Binder edits against a Ruminococcus DUF2185 protein

The site on this DUF2185 domain-containing protein from Ruminococcus posed a mixed chemical problem. Its strands presented aromatic and aliphatic side chains, while the surrounding loops carried aspartates and histidines. A binder had to cover the nonpolar surface without leaving buried polar groups unpaired. All structures and outcomes here were computed rather than measured, and real binding may differ.

Target sequence: MKNTFPFADSPDVAVFTCCHITDEGEPVLYVSHDDDGYWQFLCGGHHSNEDARLVSLQYIYKLDNTVGETAELGDGQSAERSAVGEKWVVL

Starting minibinder, 83 residues: RPNSFEPIQISKNIDLIEYARQDGNLYMLYRDRGEIYLAELKPDGTVLMHDGDKHISQSPGIPASEEEKKVVLKILEKIEALQ

Folding the sequences together gives this model.
């Protein structure tokens, strides 16, 4: 079977992102797998709560498959990259 | 100016993990006594609880219990006080 989803989480789980990604076309440059097991996928800029958006994990993955490289982040870990195609650096 | 969204303590046992305003609704991901909840507050005051394993567009949610409504309203008060 061809594996098309690298995360252990269901593609249907709710995750947070920012309007810069959903509305403005900014790339995903920061990923957090928080202590409680939920995920955030953000652009590389500054954020306020007004920027927050709730989407499915599948939505993020379809938008940019390279976020799948972060699927192994454990609870409480985060990673960032300088641009799409660059290496993720665990923080 | 943080790069990520940070949890907000609501009370001794309740933390607001994050919230989002979209489609006219307020969505709240919160921890209450160690359990995670995803609540949807509609403009008319209706509170729906969602299964965190399902995307909210694919599941209608279920009406919140009276206990859950009290928590959601407490969270809303905090959100409004911060703005």
């Amino acid at each position: 079977m061809k594996n098309t989803f690298p995360f252990a989480d269901s593609p249907d789980v709710a995750v947070f992102t920012c309007c810069h990604i959903t509305d403005e076309g900014e790339p995903v440059l920061y990923v957090s797998h928080d202590d409680d097991g939920y995920w955030q996928f953000l652009c590389g800029g500054h954020h306020s709560n007004e920027d927050a958006r709730l989407v499915s994990l599948q939505y993020i993955y379809k938008l940019d498959n390279t976020v799948g490289e972060t699927a192994e982040l454990g609870d409480g870990q985060s990673a960032e990259r300088s641009a799409v195609g660059e290496k993720w650096v665990v923080l | 100016r943080p790069n990520s969204f940070e949890p907000i303590q609501i009370s001794k046992n309740i933390d607001l993990i994050e919230y989002a305003r979209q489609d006219g609704n307020l969505y709240m991901l919160y921890r209450d006594r160690g359990e995670i909840y995803l609540a949807e507050l509609k403009p008319d005051g209706t509170v729906l609880m969602h299964d965190g394993d399902k995307h909210i567009s694919q599941s209608p949610g279920i009406p919140a219990s009276e206990e859950e409504k009290k928590v959601v309203l407490k969270i809303l008060e905090k959100i409004e006080a911060l703005q």

Every edit was made in the binder and judged against the parent sequence, meaning the best design up to that round.

1. The first edit was Ile17Val, where the binder's second strand grazed target Asp36. Predicted affinity was neither raised nor lowered, and the parent sequence stayed. Valine packed against Asp36, and binder Asn3 gained a hydrogen bond to the backbone of target Cys43. The extra carbon of isoleucine seemed dispensable.

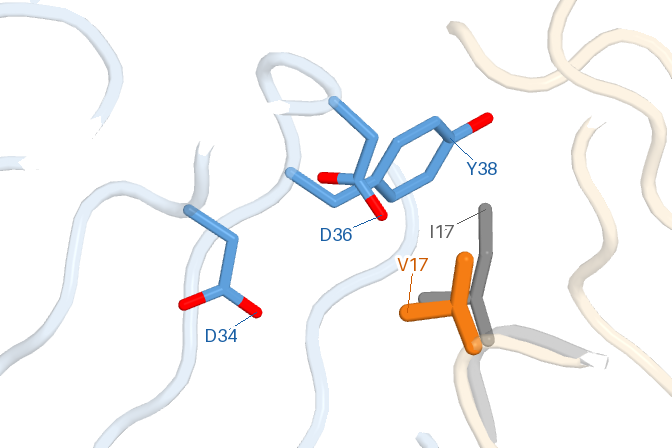
Ile17Val, with the old side chain in gray, the new one in orange and target Asp34, Asp36 and Tyr38 in blue. Only one of the repeated predictions is pictured each time, with dashes for its possible hydrogen bonds; a bond that most other predictions lack is treated as absent in the text.

2. Glu18Gly came with Gln58Ala. The second-strand glutamate had lain against target Phe16 and Ala52 and hydrogen-bonded to Asn49, while the loop glutamine had skimmed target Asp12. The computed effect on binding was strongly positive, and both edits were carried forward. Gly18 only brushed target Phe16, and Ala58 settled against target Asp12. Removing a carboxylate from a nonpolar patch may have helped, although neither edit was tested alone.

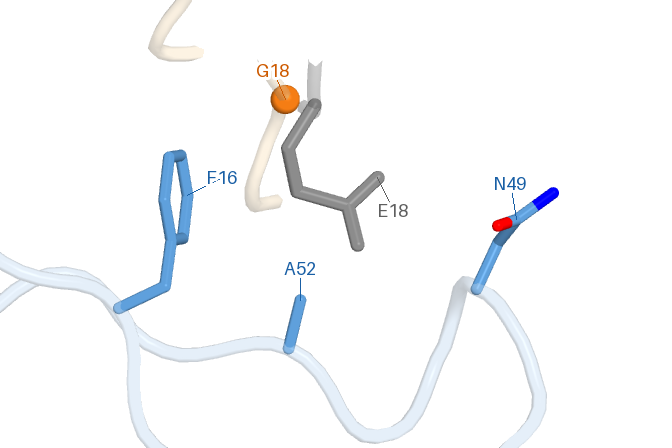
Glu18Gly beside target Phe16, Asn49 and Ala52.

3. Asp53Thr altered a loop residue whose backbone hydrogen-bonded to that of target Ala14. Taken on its own, the edit appeared binding-neutral in the prediction and was not kept. Threonine lost that bond and only skirted target Asp12, Val13 and Ala14. New packing of binder Arg31 against target Asp36 may have offset the losses.

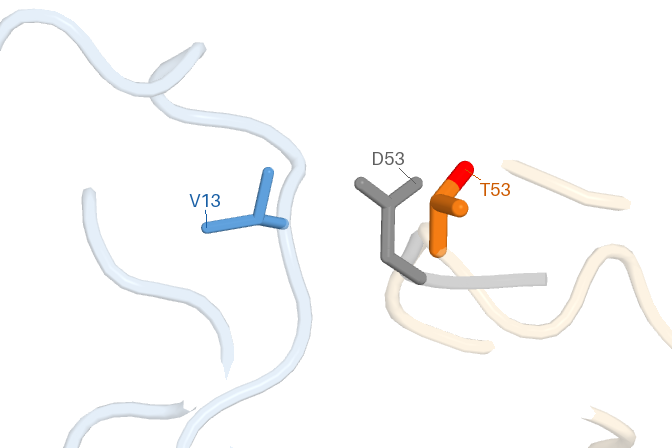
Asp53Thr near target Val13.

4. Lys54Ile replaced a loop lysine in faint contact with target Asp12, Val13 and Ala14. In silico, it lowered affinity sharply and was dropped. Isoleucine packed against Ala14 and paired with its backbone, but the binder shifted, and its Gln22 and Leu38 lost contacts with target Leu54. The local gain probably came at the expense of the wider fit.

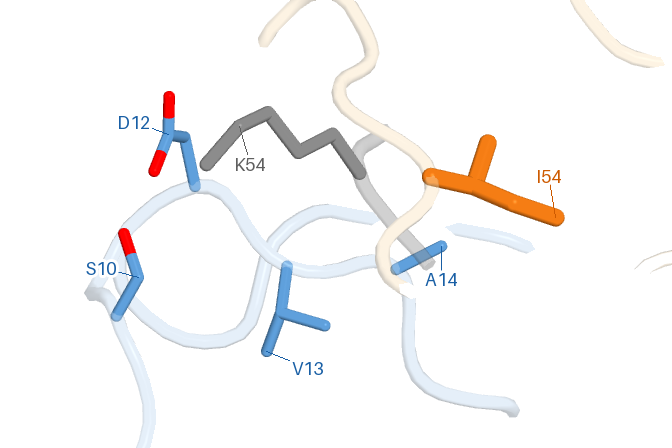
Lys54Ile with target Ser10, Asp12, Val13 and Ala14.

5. Ala20Lys lengthened a second-strand residue that sat against target Ala52 and Arg53. The binder carrying it fell far short of the parent sequence in predicted binding. Lysine reached target Leu54 and hydrogen-bonded to its backbone, while binder Gln22 and Tyr27 lost their hold on that residue. The long side chain apparently displaced useful neighbours.

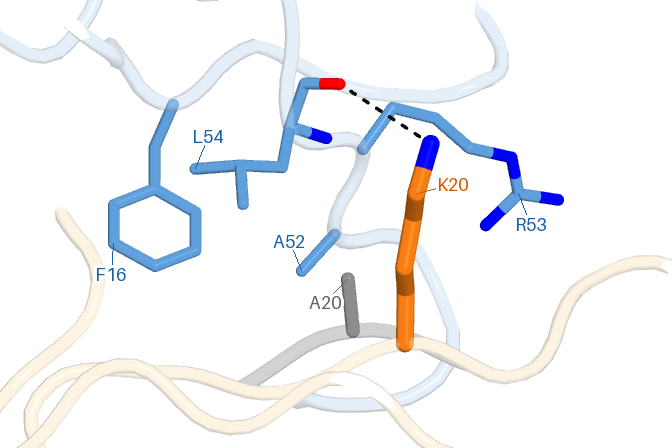
Ala20Lys among target Phe16, Ala52, Arg53 and Leu54.

6. Next came Asn3His, in the binder's N-terminal loop. Asparagine had rested on target Gly45, with its backbone hydrogen-bonded to target His47. Relative to the parent sequence, modelled affinity was essentially unchanged, so Asn3 stayed. Histidine packed against target His46 and preserved the backbone bond, which may explain the tolerance.

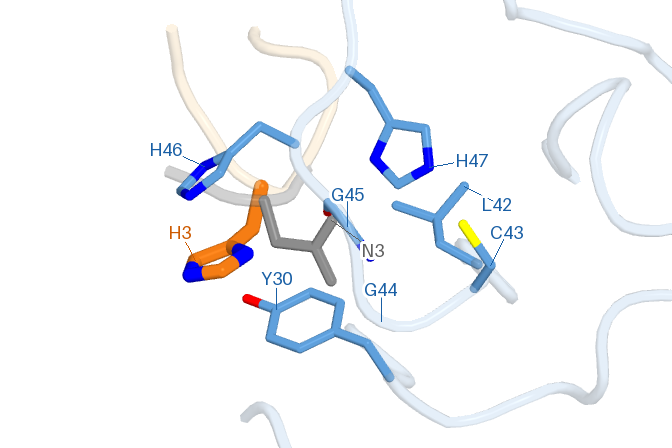
Asn3His beside target Tyr30 and the stretch from Leu42 to His47.

7. Gly18Met was paired with Tyr19His. Glycine had scarcely reached target Phe16, and tyrosine had both packed against and hydrogen-bonded to target Asn49. The predicted effect on binding was negative, and neither edit was kept. Methionine contacted target Phe16 and Gln40, histidine lacked the Asn49 hydrogen bond, and binder Ile17 left target Tyr38. Either crowding or the missing bond could have been responsible.

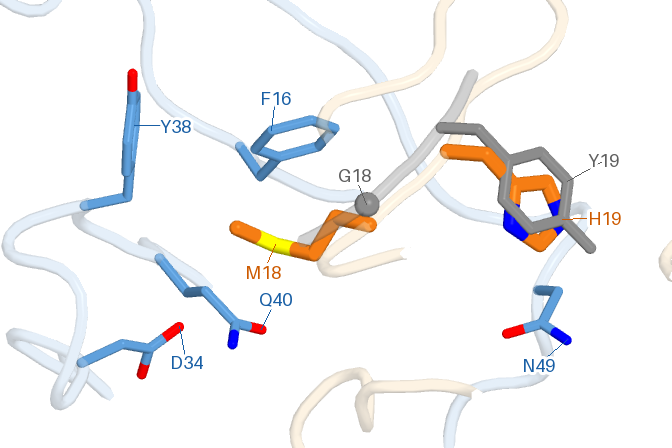
Gly18Met and Tyr19His with target Phe16, Tyr38, Gln40 and Asn49.

8. Ile56Pro changed a loop residue that had no persistent target contact in the parent sequence. By itself, the edit was predicted to favor binding, and it was carried forward. Proline only grazed target Leu54, so contacts did not explain the gain. Its ring may have steadied the loop beside binder His55 by restricting the backbone.

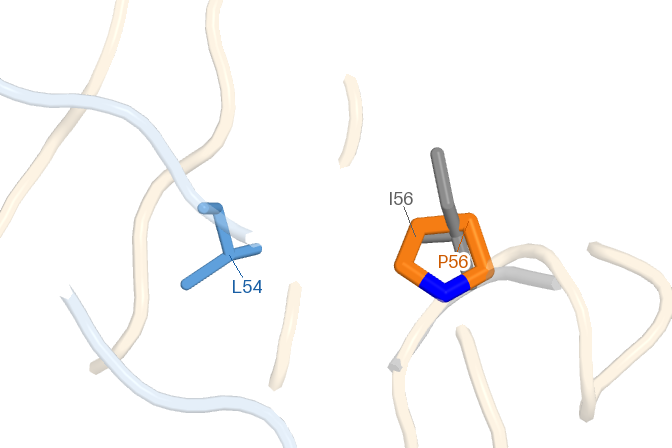
Ile56Pro near target Leu54.

9. Gly18Phe put an aromatic ring where glycine had lightly touched target Phe16. Computed affinity fell steeply, and glycine stayed. The ring packed against target Phe16 and Ala52, and binder Pro56 against target Leu54, so added contact did not mean a better design. Bulk here probably kept the second strand from seating well.

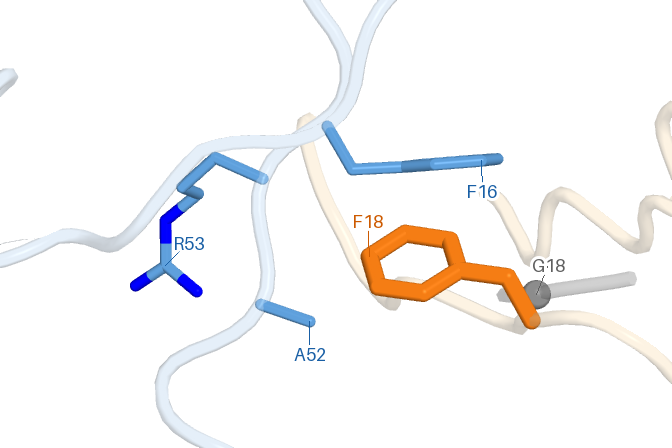
Gly18Phe beside target Phe16, Ala52 and Arg53.

10. Ser4His and Phe5Ala were made together in the N-terminal loop. Serine had touched target Tyr30. Phenylalanine had nestled among target Gln40, Leu42, His47, Asp51 and Ala52, with a backbone hydrogen bond to Gln40. This variant underperformed the parent sequence in modelled binding. Histidine hydrogen-bonded to Tyr30 and packed against Gln40, but alanine hardly reached the target, and binder Asn3 lost its bond to His47. Loss of the ring was a plausible cause, though this round did not isolate it.

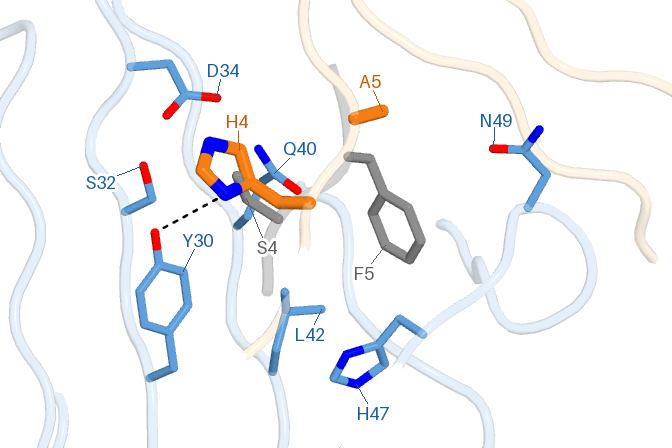
Ser4His and Phe5Ala with target Tyr30, Gln40, Leu42 and His47.

11. Gly18Pro again replaced the glycine that skimmed target Phe16. Predicted affinity was lowered relative to the parent sequence, which stayed. Proline packed against Phe16, while binder Tyr19 lost its hydrogen bond to target Asn49. Proline adds bulk and lacks an amide hydrogen, and either feature may have disturbed the strand.

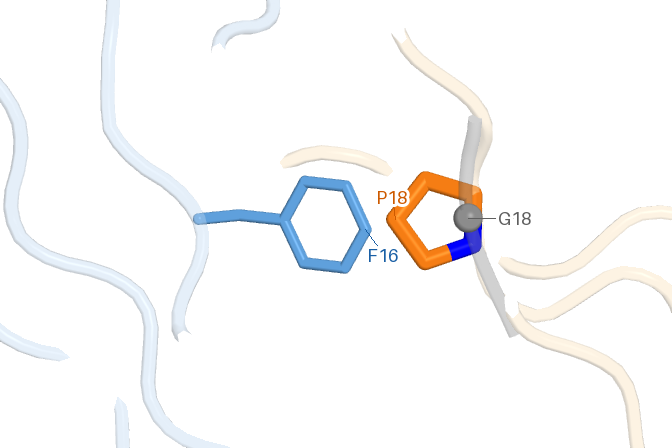
Gly18Pro beside target Phe16.

12. Arg31Lys exchanged a third-strand residue that formed a salt bridge with target Asp36. The computed effect on binding was neutral, and arginine was retained. Lysine made the same bridge, suggesting that positive charge mattered more than the shape of the group carrying it.

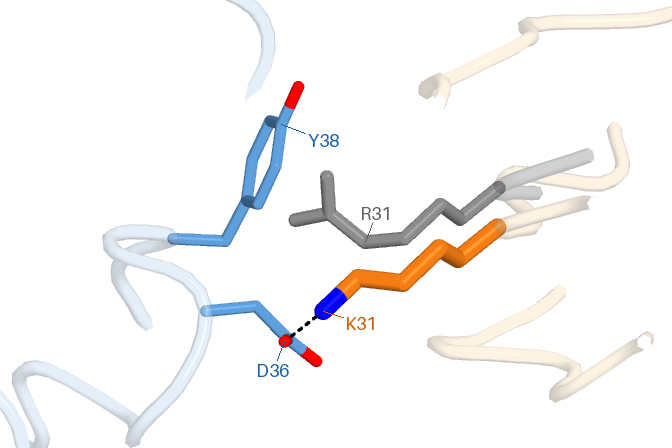
Arg31Lys with target Asp36 and Tyr38.

13. His55Asn was combined with Ala58Thr. The loop histidine had lain against target Ala14, Leu54, Val55 and Ser56 and hydrogen-bonded to the backbones of Asp12 and Leu54. Alanine had rested on target Asp12. Taken together, the edits appeared to disfavor predicted binding strongly, and both were dropped. Asparagine kept the Asp12 bond and Ser56 contact and bonded to the Val55 backbone, but lost the other interactions, while threonine made no lasting contact. Reduced packing at either position could have contributed.

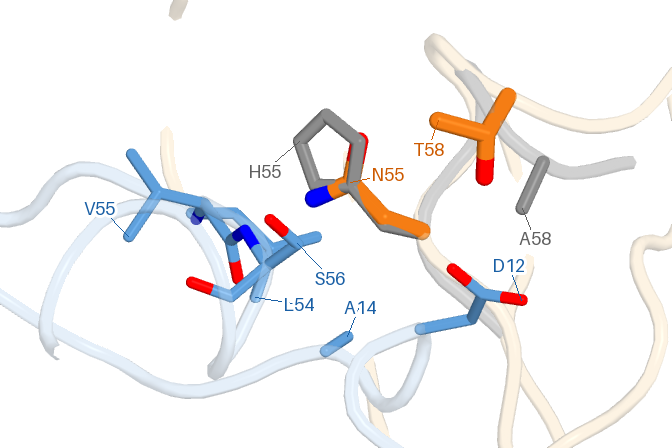
His55Asn and Ala58Thr with target Asp12, Ala14, Leu54, Val55 and Ser56.

14. Phe5Asp came with Pro56Lys. Phenylalanine had filled the patch around target Leu42, His47 and Ala52, and proline had brushed target Leu54. In silico, the pair lowered affinity greatly and was discarded. The binder could not be placed reliably, so no new contacts could be read. A carboxylate near target Leu42 and Asp51, a looser loop without proline, or both may have been the cause.

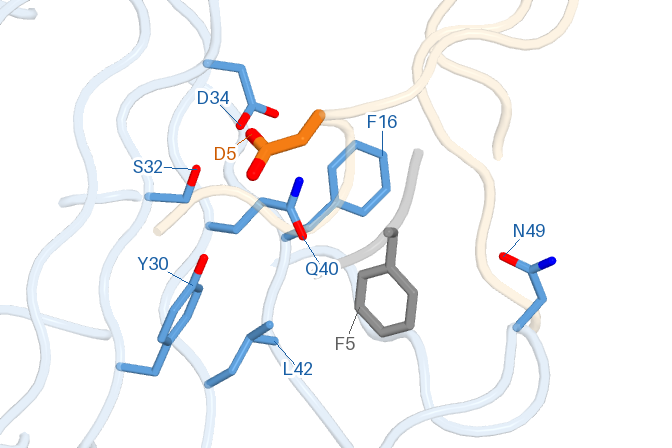
Phe5Asp, laid onto the earlier design's pose, with target Phe16, Tyr30, Gln40, Leu42 and Asn49.

15. Asp15Lys reversed the charge of a second-strand residue with no stable target contact. The binder carrying it outperformed the parent sequence in predicted binding and replaced it. Lysine packed against target Asp36 and formed a salt bridge with it, probably turning repulsion into attraction. Binder Asn3 also gained a hydrogen bond to target His47, and binder Tyr19 now used its backbone to bond to target Asn49.

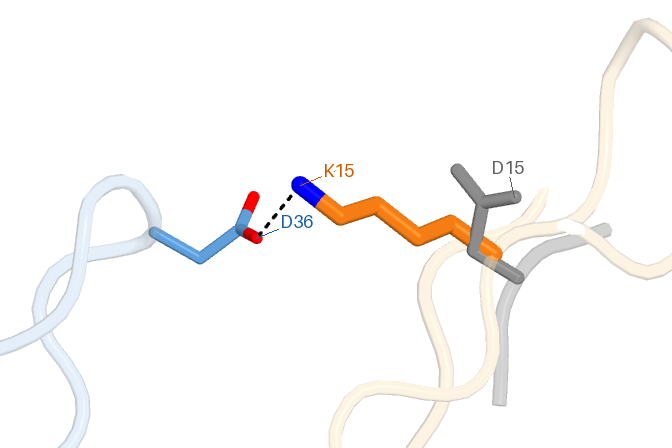
Asp15Lys beside target Asp36.

16. Asn3Ser shortened a residue that touched target Tyr30 and hydrogen-bonded to target His47 and the Cys43 backbone. Expected affinity was neither raised nor lowered, and asparagine stayed. Serine hydrogen-bonded to target Gly45 and His47, partly through its backbone. As with histidine, main-chain bonding seemed to leave room for different polar side chains.

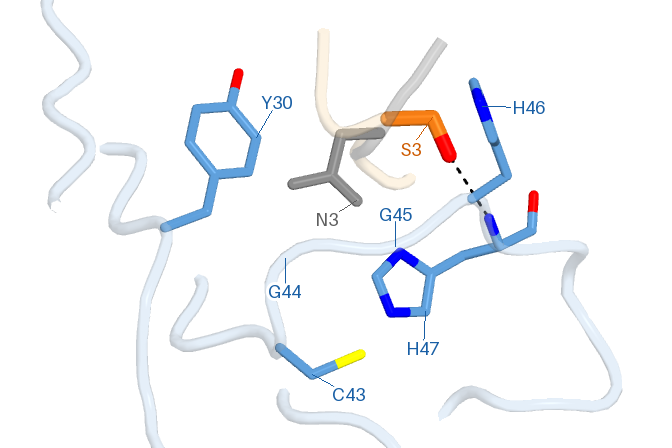
Asn3Ser with target Tyr30 and the loop from Cys43 to His47.

17. Phe5Ala, now alone, removed the ring that contacted target Gln40, Leu42, His47, Ser48, Asn49, Asp51 and Ala52. The modelled effect on binding was negative, and phenylalanine stayed. Alanine made only a backbone hydrogen bond to target Tyr38, and binder Asn3 lost its contacts with target Tyr30 and His47. The ring likely both filled this patch and positioned its own loop.

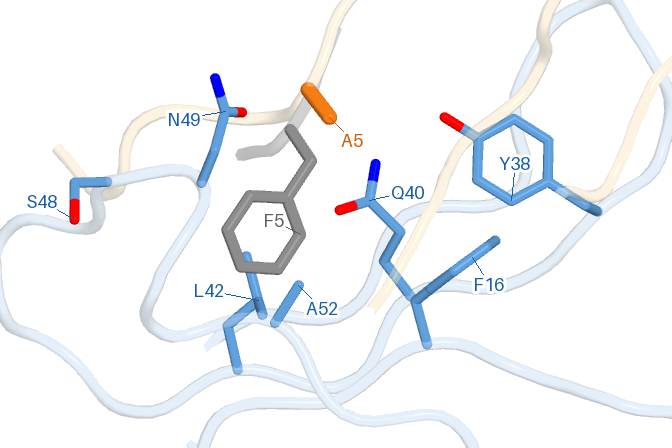
Phe5Ala among target Tyr38, Gln40, Leu42, Ser48, Asn49 and Ala52.

18. Lys54Gly removed the side chain of a loop residue that skirted target Asp12, Val13 and Ala14. On its own, the edit appeared neutral for predicted binding and was not kept. Glycine made the same faint contacts. Lysine thus seemed dispensable, and the earlier penalty for isoleucine probably arose from its branched, nonpolar shape.

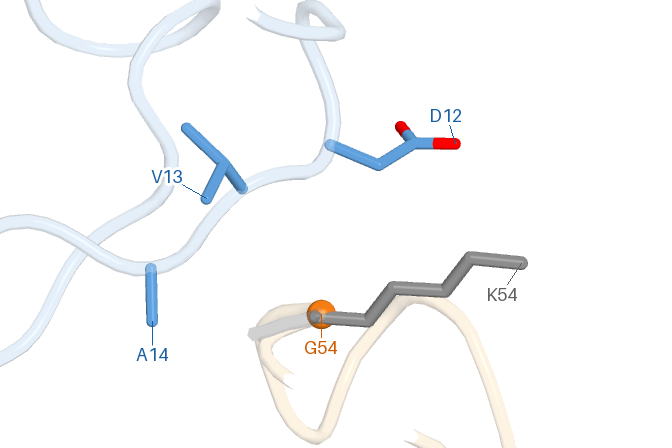
Lys54Gly near target Asp12, Val13 and Ala14.

The best design overall came from round 15 and carried Asp15Lys, Glu18Gly, Ile56Pro and Gln58Ala. It was predicted to bind far better than the starting design, with a confidently modelled interface.

Final sequence: RPNSFEPIQISKNIKLIGYARQDGNLYMLYRDRGEIYLAELKPDGTVLMHDGDKHPSASPGIPASEEEKKVVLKILEKIEALQ

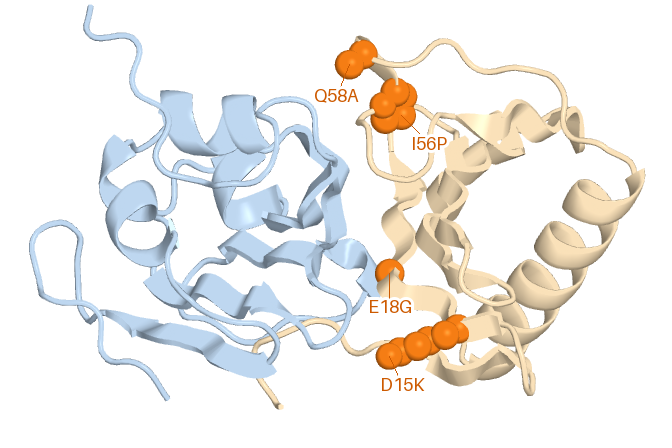
The whole final complex, with the target in pale blue, the binder in pale orange and side chains that differ from the start as orange spheres.

The predictions favored an aromatic anchor at binder position 5, against target Leu42, His47 and Ala52, and positive side chains at binder positions 15 and 31, facing target Asp36. They preferred small residues where the second strand crossed target Phe16 and Ala52, namely glycine at 18 and alanine at 20. Binder Gln22, Tyr27, Leu38 and His55 gathered around target Leu54, and proline was favored next to that histidine. Binder Ile17, Leu29 and Ile36 gave nonpolar cover to target Tyr38, while position 3 accepted several polar side chains. The changes to avoid were added bulk at binder positions 18 and 20, loss of the ring at 5, isoleucine at 54, and the joint replacement of His55 and Ala58 by asparagine and threonine.